# Reshaping a minibinder for a mycobacterial winged helix-turn-helix protein

The starting design is a 64-residue helical minibinder that rests its second and fourth helices against a winged helix-turn-helix domain-containing protein from Mycobacteriales.

Target sequence: MTTVESRTAQHRLQQAAARRRIDTLELNREIYRASRNRHLTHRQISAVVADMSTTTIQRILSRFAADPTLLEVTPAEVIDKRAAGLIDDAAMMDTLLAWNYEFGAVEYVDGVATDAYTSRDWDDIEQAYYCDRLSDDEFARLVERHRSDLEKAAGA

Starting binder: MSIVEKIDEEAKDPWKYLKLLYKALMESDNPDEIIEEARELFRKKYGGYGMLMFDDVVELALNN

Modelled complex:
């Protein structure tokens, strides 16, 4: 049973959770930059952050070293910023409509699909749509903008 | 009419089908019963390539 109070509570929870994800991501990026660019030791970083152990710092740094694309903004991050109230609907949609997406692909070997699936940033848009983080109208606009590429990906 | 038959009737494309499926799974006490019927209808309607999208949505709903 859904009430106005329940829907409002869900919205506030969604907003707070989105803000936490953004803050965590931005902190992790700053940790990586502090180590890589400013040559702070793990102990120095741990002391500044105060609530992260050197083991946690090492795990973050190892993850970013293995995948530097974690420093790059993603469509999911932009959608989270809107959910967190950091950008408005129009700013989100302008960014997403202008985005040059890579579409998801299954790797084929000798014409046979493998278990290797390469995640693409368009996947962020589809998942956001399934979870109601993008409206029907918002998703429809994004699909129409990229219809040709999506038809090629679906029709292959 | 089952919830899966309602989804099939309403959905005009695979993205809408999967959105409606996600909602049904999140609201259900017994999502496994929904998944198998939905899988067969989705496969029949949209084919095998879309089944990776189907599996991703199921994982998203069950692990959320």
């Amino acid at each position: 049973m859904t009430t106005v109070e329940s829907r409002t509570a869900q919205h506030r929870l969604q907003q707070a959770a989105a803000r936490r994800r953004i803050d965590t991501l931005e902190l992790n990026r700053e940790i990586y930059r502090a180590s890589r660019n400013r040559h702070l030791t793990h102990r120095q970083i741990s002391a500044v952050v105060a609530d992260m152990s050197t083991t946690t710092i090492q795990r973050i740094l190892s993850r970013f070293a293995a995948d530097p694309t974690l420093l790059e903004v993603t469509p999911a991050e932009v959608i989270d910023k809107r959910a967190a109230g950091l950008i408005d609907d129009a700013a989100m949609m302008d960014t997403l409509l202008a985005w040059n997406y890579e579409f998801g692909a299954v790797e084929y070997v000798d014409g046979v699909a493998t278990d290797a699936y390469t995640s693409r940033d368009w996947d962020d848009i589809e998942q956001a749509y399934y979870c109601d983080r993008l409206s029907d109208d918002e998703f429809a606009r994004l699909v129409e903008r990229h219809r040709s590429d999506l038809e090629k990906a679906a029709g292959a | 009419m089952s919830i899966v038959e309602k989804i099939d009737e309403e959905a005009k494309d695979p993205w809408k089908y999967l959105k409606l499926l996600y909602k049904a799974l999140m609201e259900s006490d017994n999502p496994d019963e929904i998944i198998e019927e939905a899988r067969e209808l989705f496969r029949k309607k949209y084919g095998g390539y879309g089944m990776l999208m189907f599996d991703d949505v199921v994982e998203l709903a069950l692990n959320n």

Residues numbered above 100 belong to the target, and all others named here belong to the binder. On helix 2, W15 hydrogen-bonds to E126 and lies among Y129, Y130, F139, V143 and L150. K16 forms a salt bridge with D136, and K19 pairs with both D132 and D136. L18 and Y22 gather around Y130 and C131, together with V57 and L60 from helix 4.

All structures and binding outcomes here are predictions, with no affinity measurements behind them. Each design is made from and compared with the reference, the best design so far.

## Y49A/L60F/N64Q

Problem: How does the starting design respond to Y49A/L60F/N64Q?

Solution: The set is computed to be favorable and becomes the reference. F60 keeps the leucine's contact with C131 and also reaches Q127, while loop residues A49 and Q64 make no lasting contact. The larger ring plausibly helps, though its effect is not isolated.

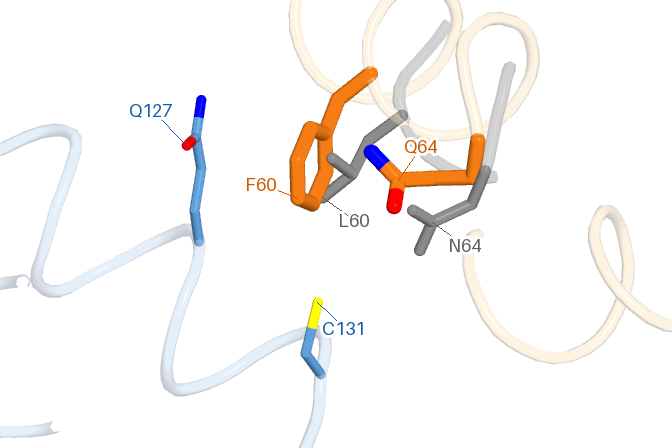
L60F and N64Q with target Q127 and C131, showing old side chains in gray, new ones in orange and target residues in blue. Dashes in these pictures mark polar contacts in a single prediction; the description keeps to bonds found in a majority of the models.

## W15Y/L18Y

Problem: What happens when W15Y/L18Y puts two tyrosines on helix 2?

Solution: The pair is computed to be unfavorable. Y15 retains the hydrogen bond to E126 but loses Y129 and Y130, suggesting that a single ring fills this site less well. Y18 meets Y130 as leucine does, though its bulk may also cost something.

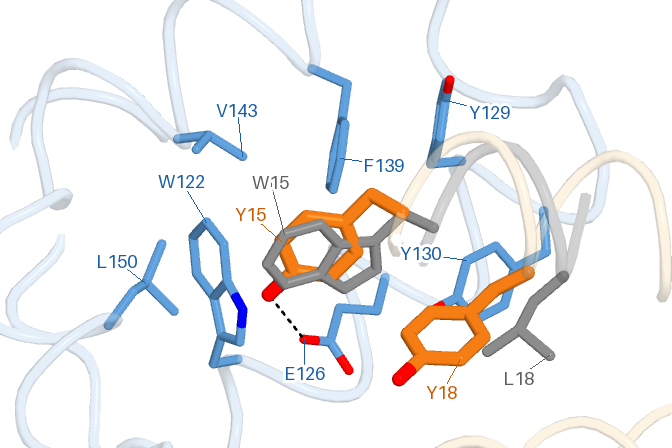
W15Y and L18Y among target E126, Y129, Y130, F139 and V143.

## L18Y/A49P/V57I

Problem: How does L18Y/A49P/V57I fare?

Solution: It is computed to be strongly unfavorable. Positions 18 and 57 still lie against Y130 and P49 stays off the target, so the contacts leave the drop unexplained. Crowding at Y130 or proline strain in the loop is possible.

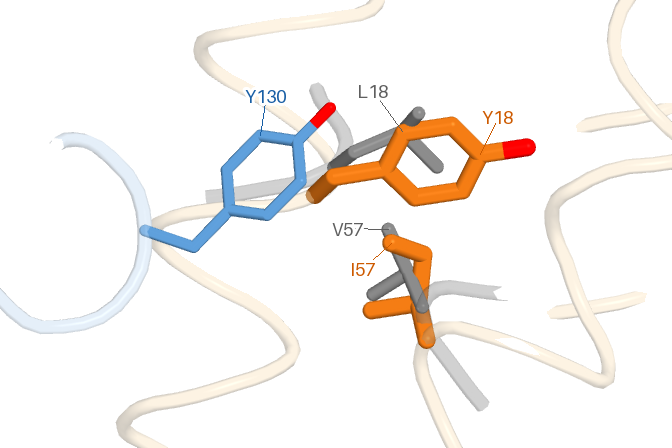
L18Y and V57I beside target Y130.

## G50I/M53F

Problem: What does the added hydrophobic bulk of G50I/M53F do?

Solution: The effect is computed to be neutral, so the reference stays. On helix 4, F53 reaches L150, while loop residue I50 finds no partner. Elsewhere, gains such as a D56 hydrogen bond to Y117 may be offset as D56 nears the like-charged E126 and W15 loses its hydrogen bond.

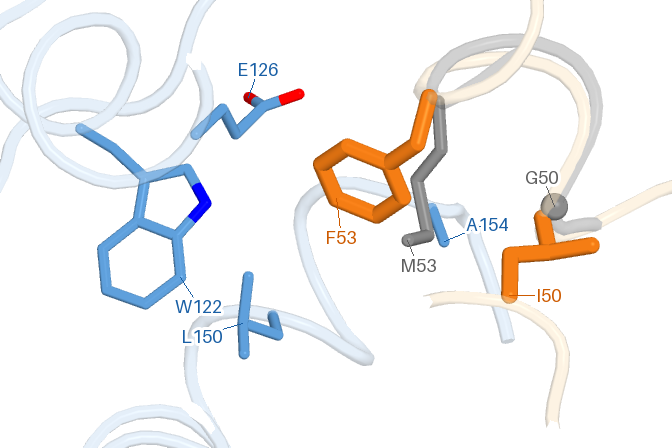
M53F and G50I near target E126 and L150, with the old binder laid onto the new pose.

## W15M/K19F

Problem: How does helix 2 take W15M/K19F?

Solution: This design is computed to be strongly unfavorable, and it cannot be placed reliably on the target. Removing both the broad tryptophan ring and the lysine's salt bridges probably costs the helix its anchors.

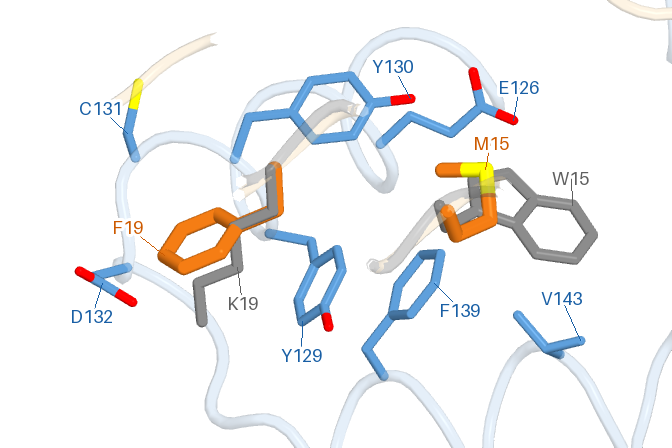
W15M and K19F laid onto the earlier pose, near target E126, Y130, D132 and F139.

## K19E/M53F

Problem: What follows from K19E/M53F, which includes a charge reversal?

Solution: The result is computed to be strongly unfavorable, again without a dependable binding mode. Since M53F is tolerated alongside G50I, suspicion falls on E19, which would face the negative charges of D132 and D136.

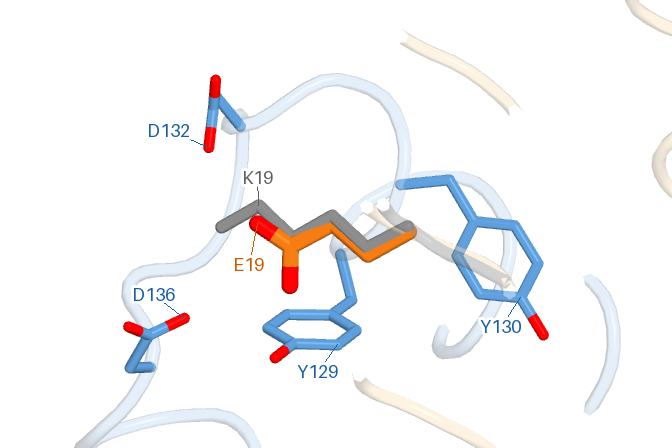
K19E laid onto the earlier pose, near target D132 and D136.

## K16V/L52H

Problem: Does K16V/L52H alter predicted binding?

Solution: The pair is computed to be neutral and is not kept. V16 gives up the salt bridge to D136, while H52 on helix 4 gains contact with Y117. Either that bridge matters little or the two effects cancel.

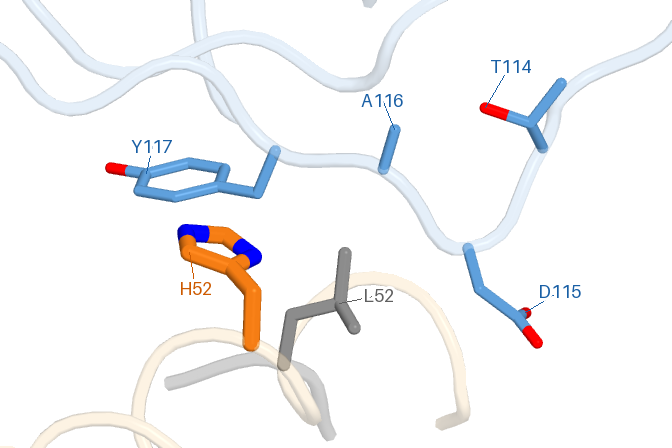
L52H beside target D115 and Y117.

## K16E/D55Q/F60L

Problem: Where does K16E/D55Q/F60L stand against the reference?

Solution: It is computed to be strongly unfavorable. E16 replaces the partner of D136 with a like charge, and Q55 stays unengaged. L60 still touches Q127 and C131 and adds Y130. Charge repulsion and loss of the aromatic ring may both contribute.

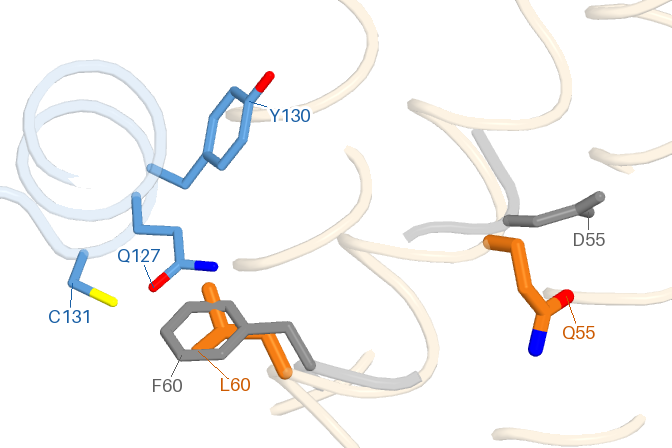
F60L and D55Q with target Q127, Y130 and C131.

## A49Y/L52Q

Problem: What comes of A49Y/L52Q?

Solution: These changes are computed to be neutral. Y49 grazes A154 and Q52 settles against Y117, but these peripheral contacts seem to add little, and the reference stands.

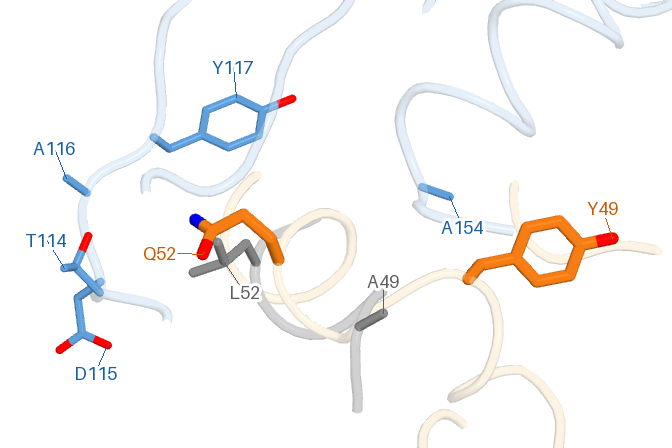
L52Q and A49Y near target Y117 and A154.

## A49Y/G50S

Problem: How do the loop changes A49Y/G50S compare?

Solution: They too are computed to be neutral and are left behind. Y49 rests on A154 and S50 brushes it, suggesting that contact between this loop and the target's end is worth little.

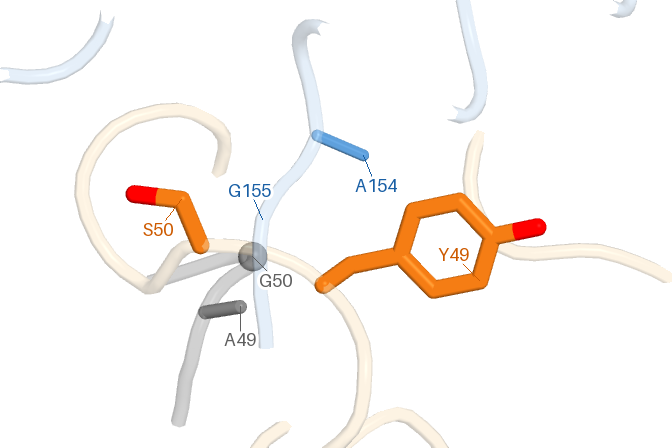
A49Y and G50S near target A154 and G155, with the old binder laid onto the new pose.

## A49K/F60K

Problem: What do the two lysines of A49K/F60K bring?

Solution: Together they are computed to be strongly unfavorable. K49 hydrogen-bonds to the G155 backbone, but K60 loses C131 and only skims Q127. A flexible, charged chain appears to be a poor substitute for the ring.

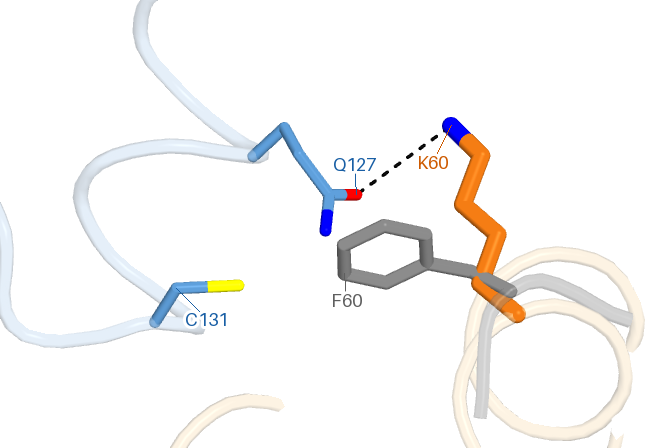
F60K beside target Q127 and C131.

## L52A/F60S

Problem: What happens when L52A/F60S trims helix 4?

Solution: The trimming is computed to be strongly unfavorable. Position 52 has no stable contact to lose, whereas S60 leaves C131 and scarcely reaches Q127. This again suggests that position 60 needs hydrophobic bulk.

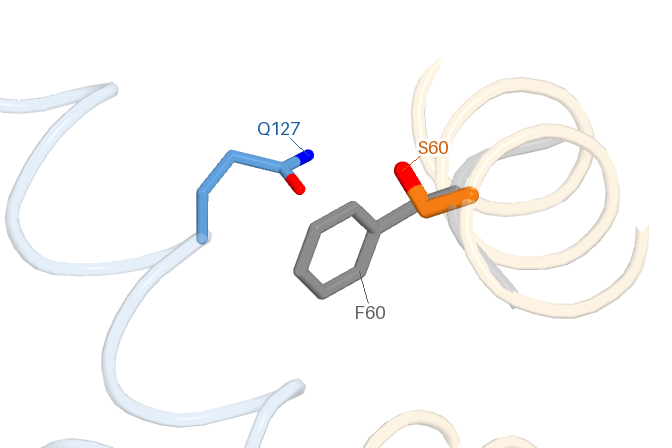
F60S near target Q127, with the old binder laid onto the new pose.

## D56R/E59Y

Problem: What results when D56R/E59Y replaces two acids on helix 4?

Solution: The exchange is computed to be favorable and gives the new reference. Two idle positions join the interface: R56 touches G104 and forms a salt bridge with E126, and Y59 lies against Y117. The binder shifts, letting D55 hydrogen-bond to Y108, while W15 loses its hydrogen bond and F60 leaves C131. Charge pairing and aromatic packing probably outweigh those losses.

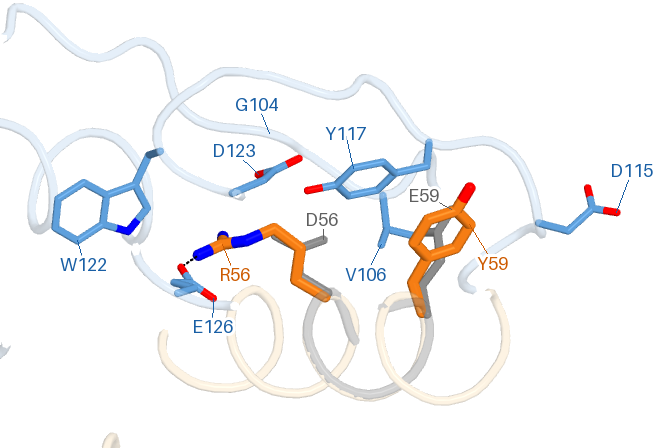
D56R and E59Y near target G104, Y117 and E126, with the old binder laid onto the new pose.

## L52A/R56Y

Problem: How does L52A/R56Y fare in this arrangement?

Solution: It is computed to be unfavorable. Y56 packs broadly and hydrogen-bonds to Q127, but cannot form a salt bridge with E126. A52 loses A154 and only grazes Y108. Either loss could be responsible.

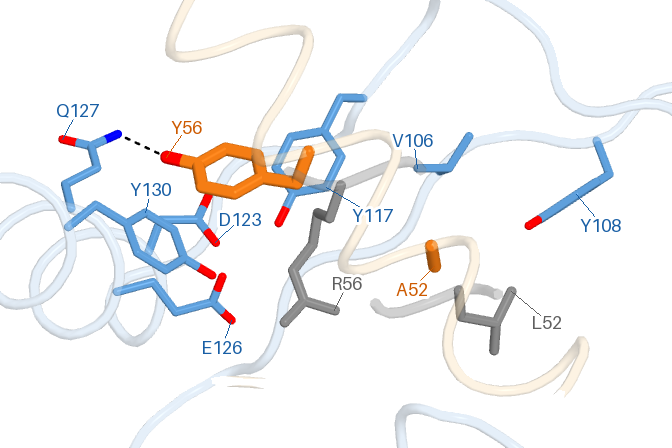
R56Y and L52A among target Y108, Y117, E126 and Q127.

## K19T/D55F

Problem: What does K19T/D55F do across the two helices?

Solution: The combination is computed to be strongly unfavorable. T19 keeps Y130 but loses Y129 and both salt bridges, and F55 trades the hydrogen bond to Y108 for contact with A113. The new packing apparently cannot replace these polar links.

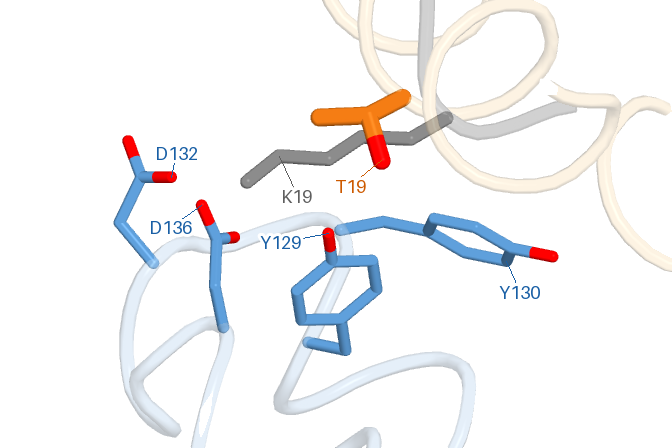
K19T with target Y129, Y130, D132 and D136.

## M53E/V57A

Problem: How does helix 4 respond to M53E/V57A?

Solution: The pair is computed to be favorable and is carried forward as the reference. A57 still meets Y130, E53 lightly touches E126, Y130, L150 and A154, and L52 moves from Y108 to V106. The contacts offer no clear cause, though alanine may let the helix settle more comfortably.

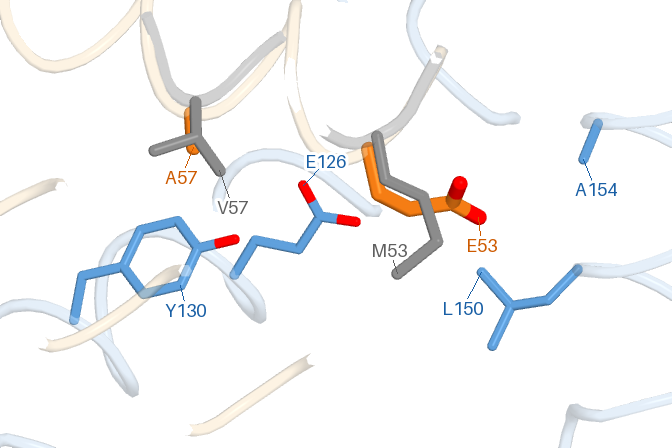
V57A and M53E near target E126, Y130, L150 and A154.

## K19L/Y22V/Y59M

Problem: What is the effect of the nonpolar set K19L/Y22V/Y59M?

Solution: It is computed to be unfavorable. L19 preserves packing with Y129 and Y130 but has no charge to offer D132 and D136. V22 loses C131 and M59 leaves Y117, so the cost may be shared.

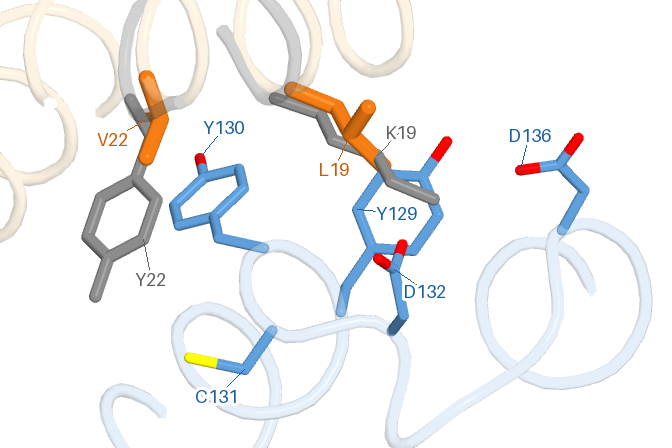
K19L and Y22V with target Y130, C131, D132 and D136.

## K16R/K19L/Y22R

Problem: What if K16R/K19L/Y22R redistributes the positive charge on helix 2?

Solution: The rearrangement is computed to be strongly unfavorable. R16 maintains the bridge to D136, but L19 forfeits both of the lysine's bridges, and R22 loses C131 without finding an acid. The placement of the charge seems to matter more than its total.

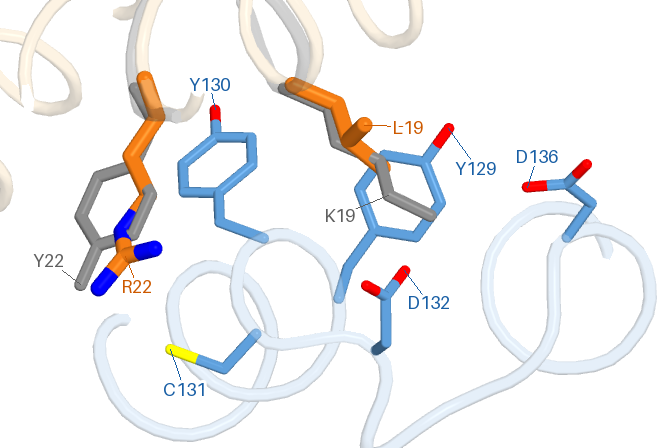
K19L and Y22R with target Y130, C131, D132 and D136.

## E53W/R56Y

Problem: How do the two aromatic rings of E53W/R56Y fare?

Solution: They are computed to be unfavorable. W53 spreads across a patch including F103, W122 and L150, and Y56 hydrogen-bonds to Y117 and D123. However, the arginine's links to E126 and the G104 backbone disappear, as does Q64's hydrogen bond to Q127. Both designs containing R56Y fall behind, which hints that the charge matters.

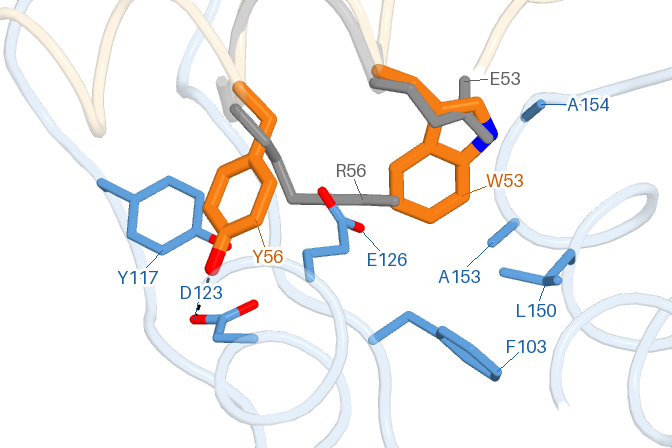
R56Y and E53W among target F103, Y117, D123, E126 and L150.

## What this target wants

The best design combines Y49A/M53E/D56R/V57A/E59Y/L60F/N64Q. It is computed to be strongly favorable relative to the start, with a confidently predicted interface.

Final binder: MSIVEKIDEEAKDPWKYLKLLYKALMESDNPDEIIEEARELFRKKYGGAGMLEFDRAVYFALNQ

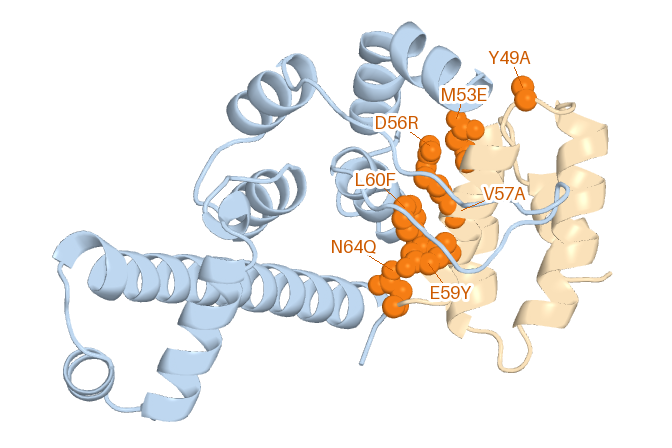
The final complex, with the target in pale blue, the binder in pale orange and side chains that differ from the start as orange spheres.

On helix 2, the predictions favor a large aromatic W15 against target F139 and V143, with L18 and Y22 around Y130. They also favor K19, whose aliphatic stem lies along Y129 and Y130 while its charge pairs with D132 and D136. K16 and K23 add bridges to the same acids, although K16 appears replaceable by valine.

On helix 4, they favor a positive R56 facing E126, an aromatic Y59 on Y117, and F60 lying across Y117, D123, E126, Q127 and Y130. D55 hydrogen-bonds to Y108, and a small A57 does well when paired with E53.

The predictions argue against designs that remove the charge at 19, shrink W15, enlarge L18, or replace R56 or F60, although each of these changes is tested only alongside others. Extra contacts from loop positions 49 and 50 bring little predicted benefit.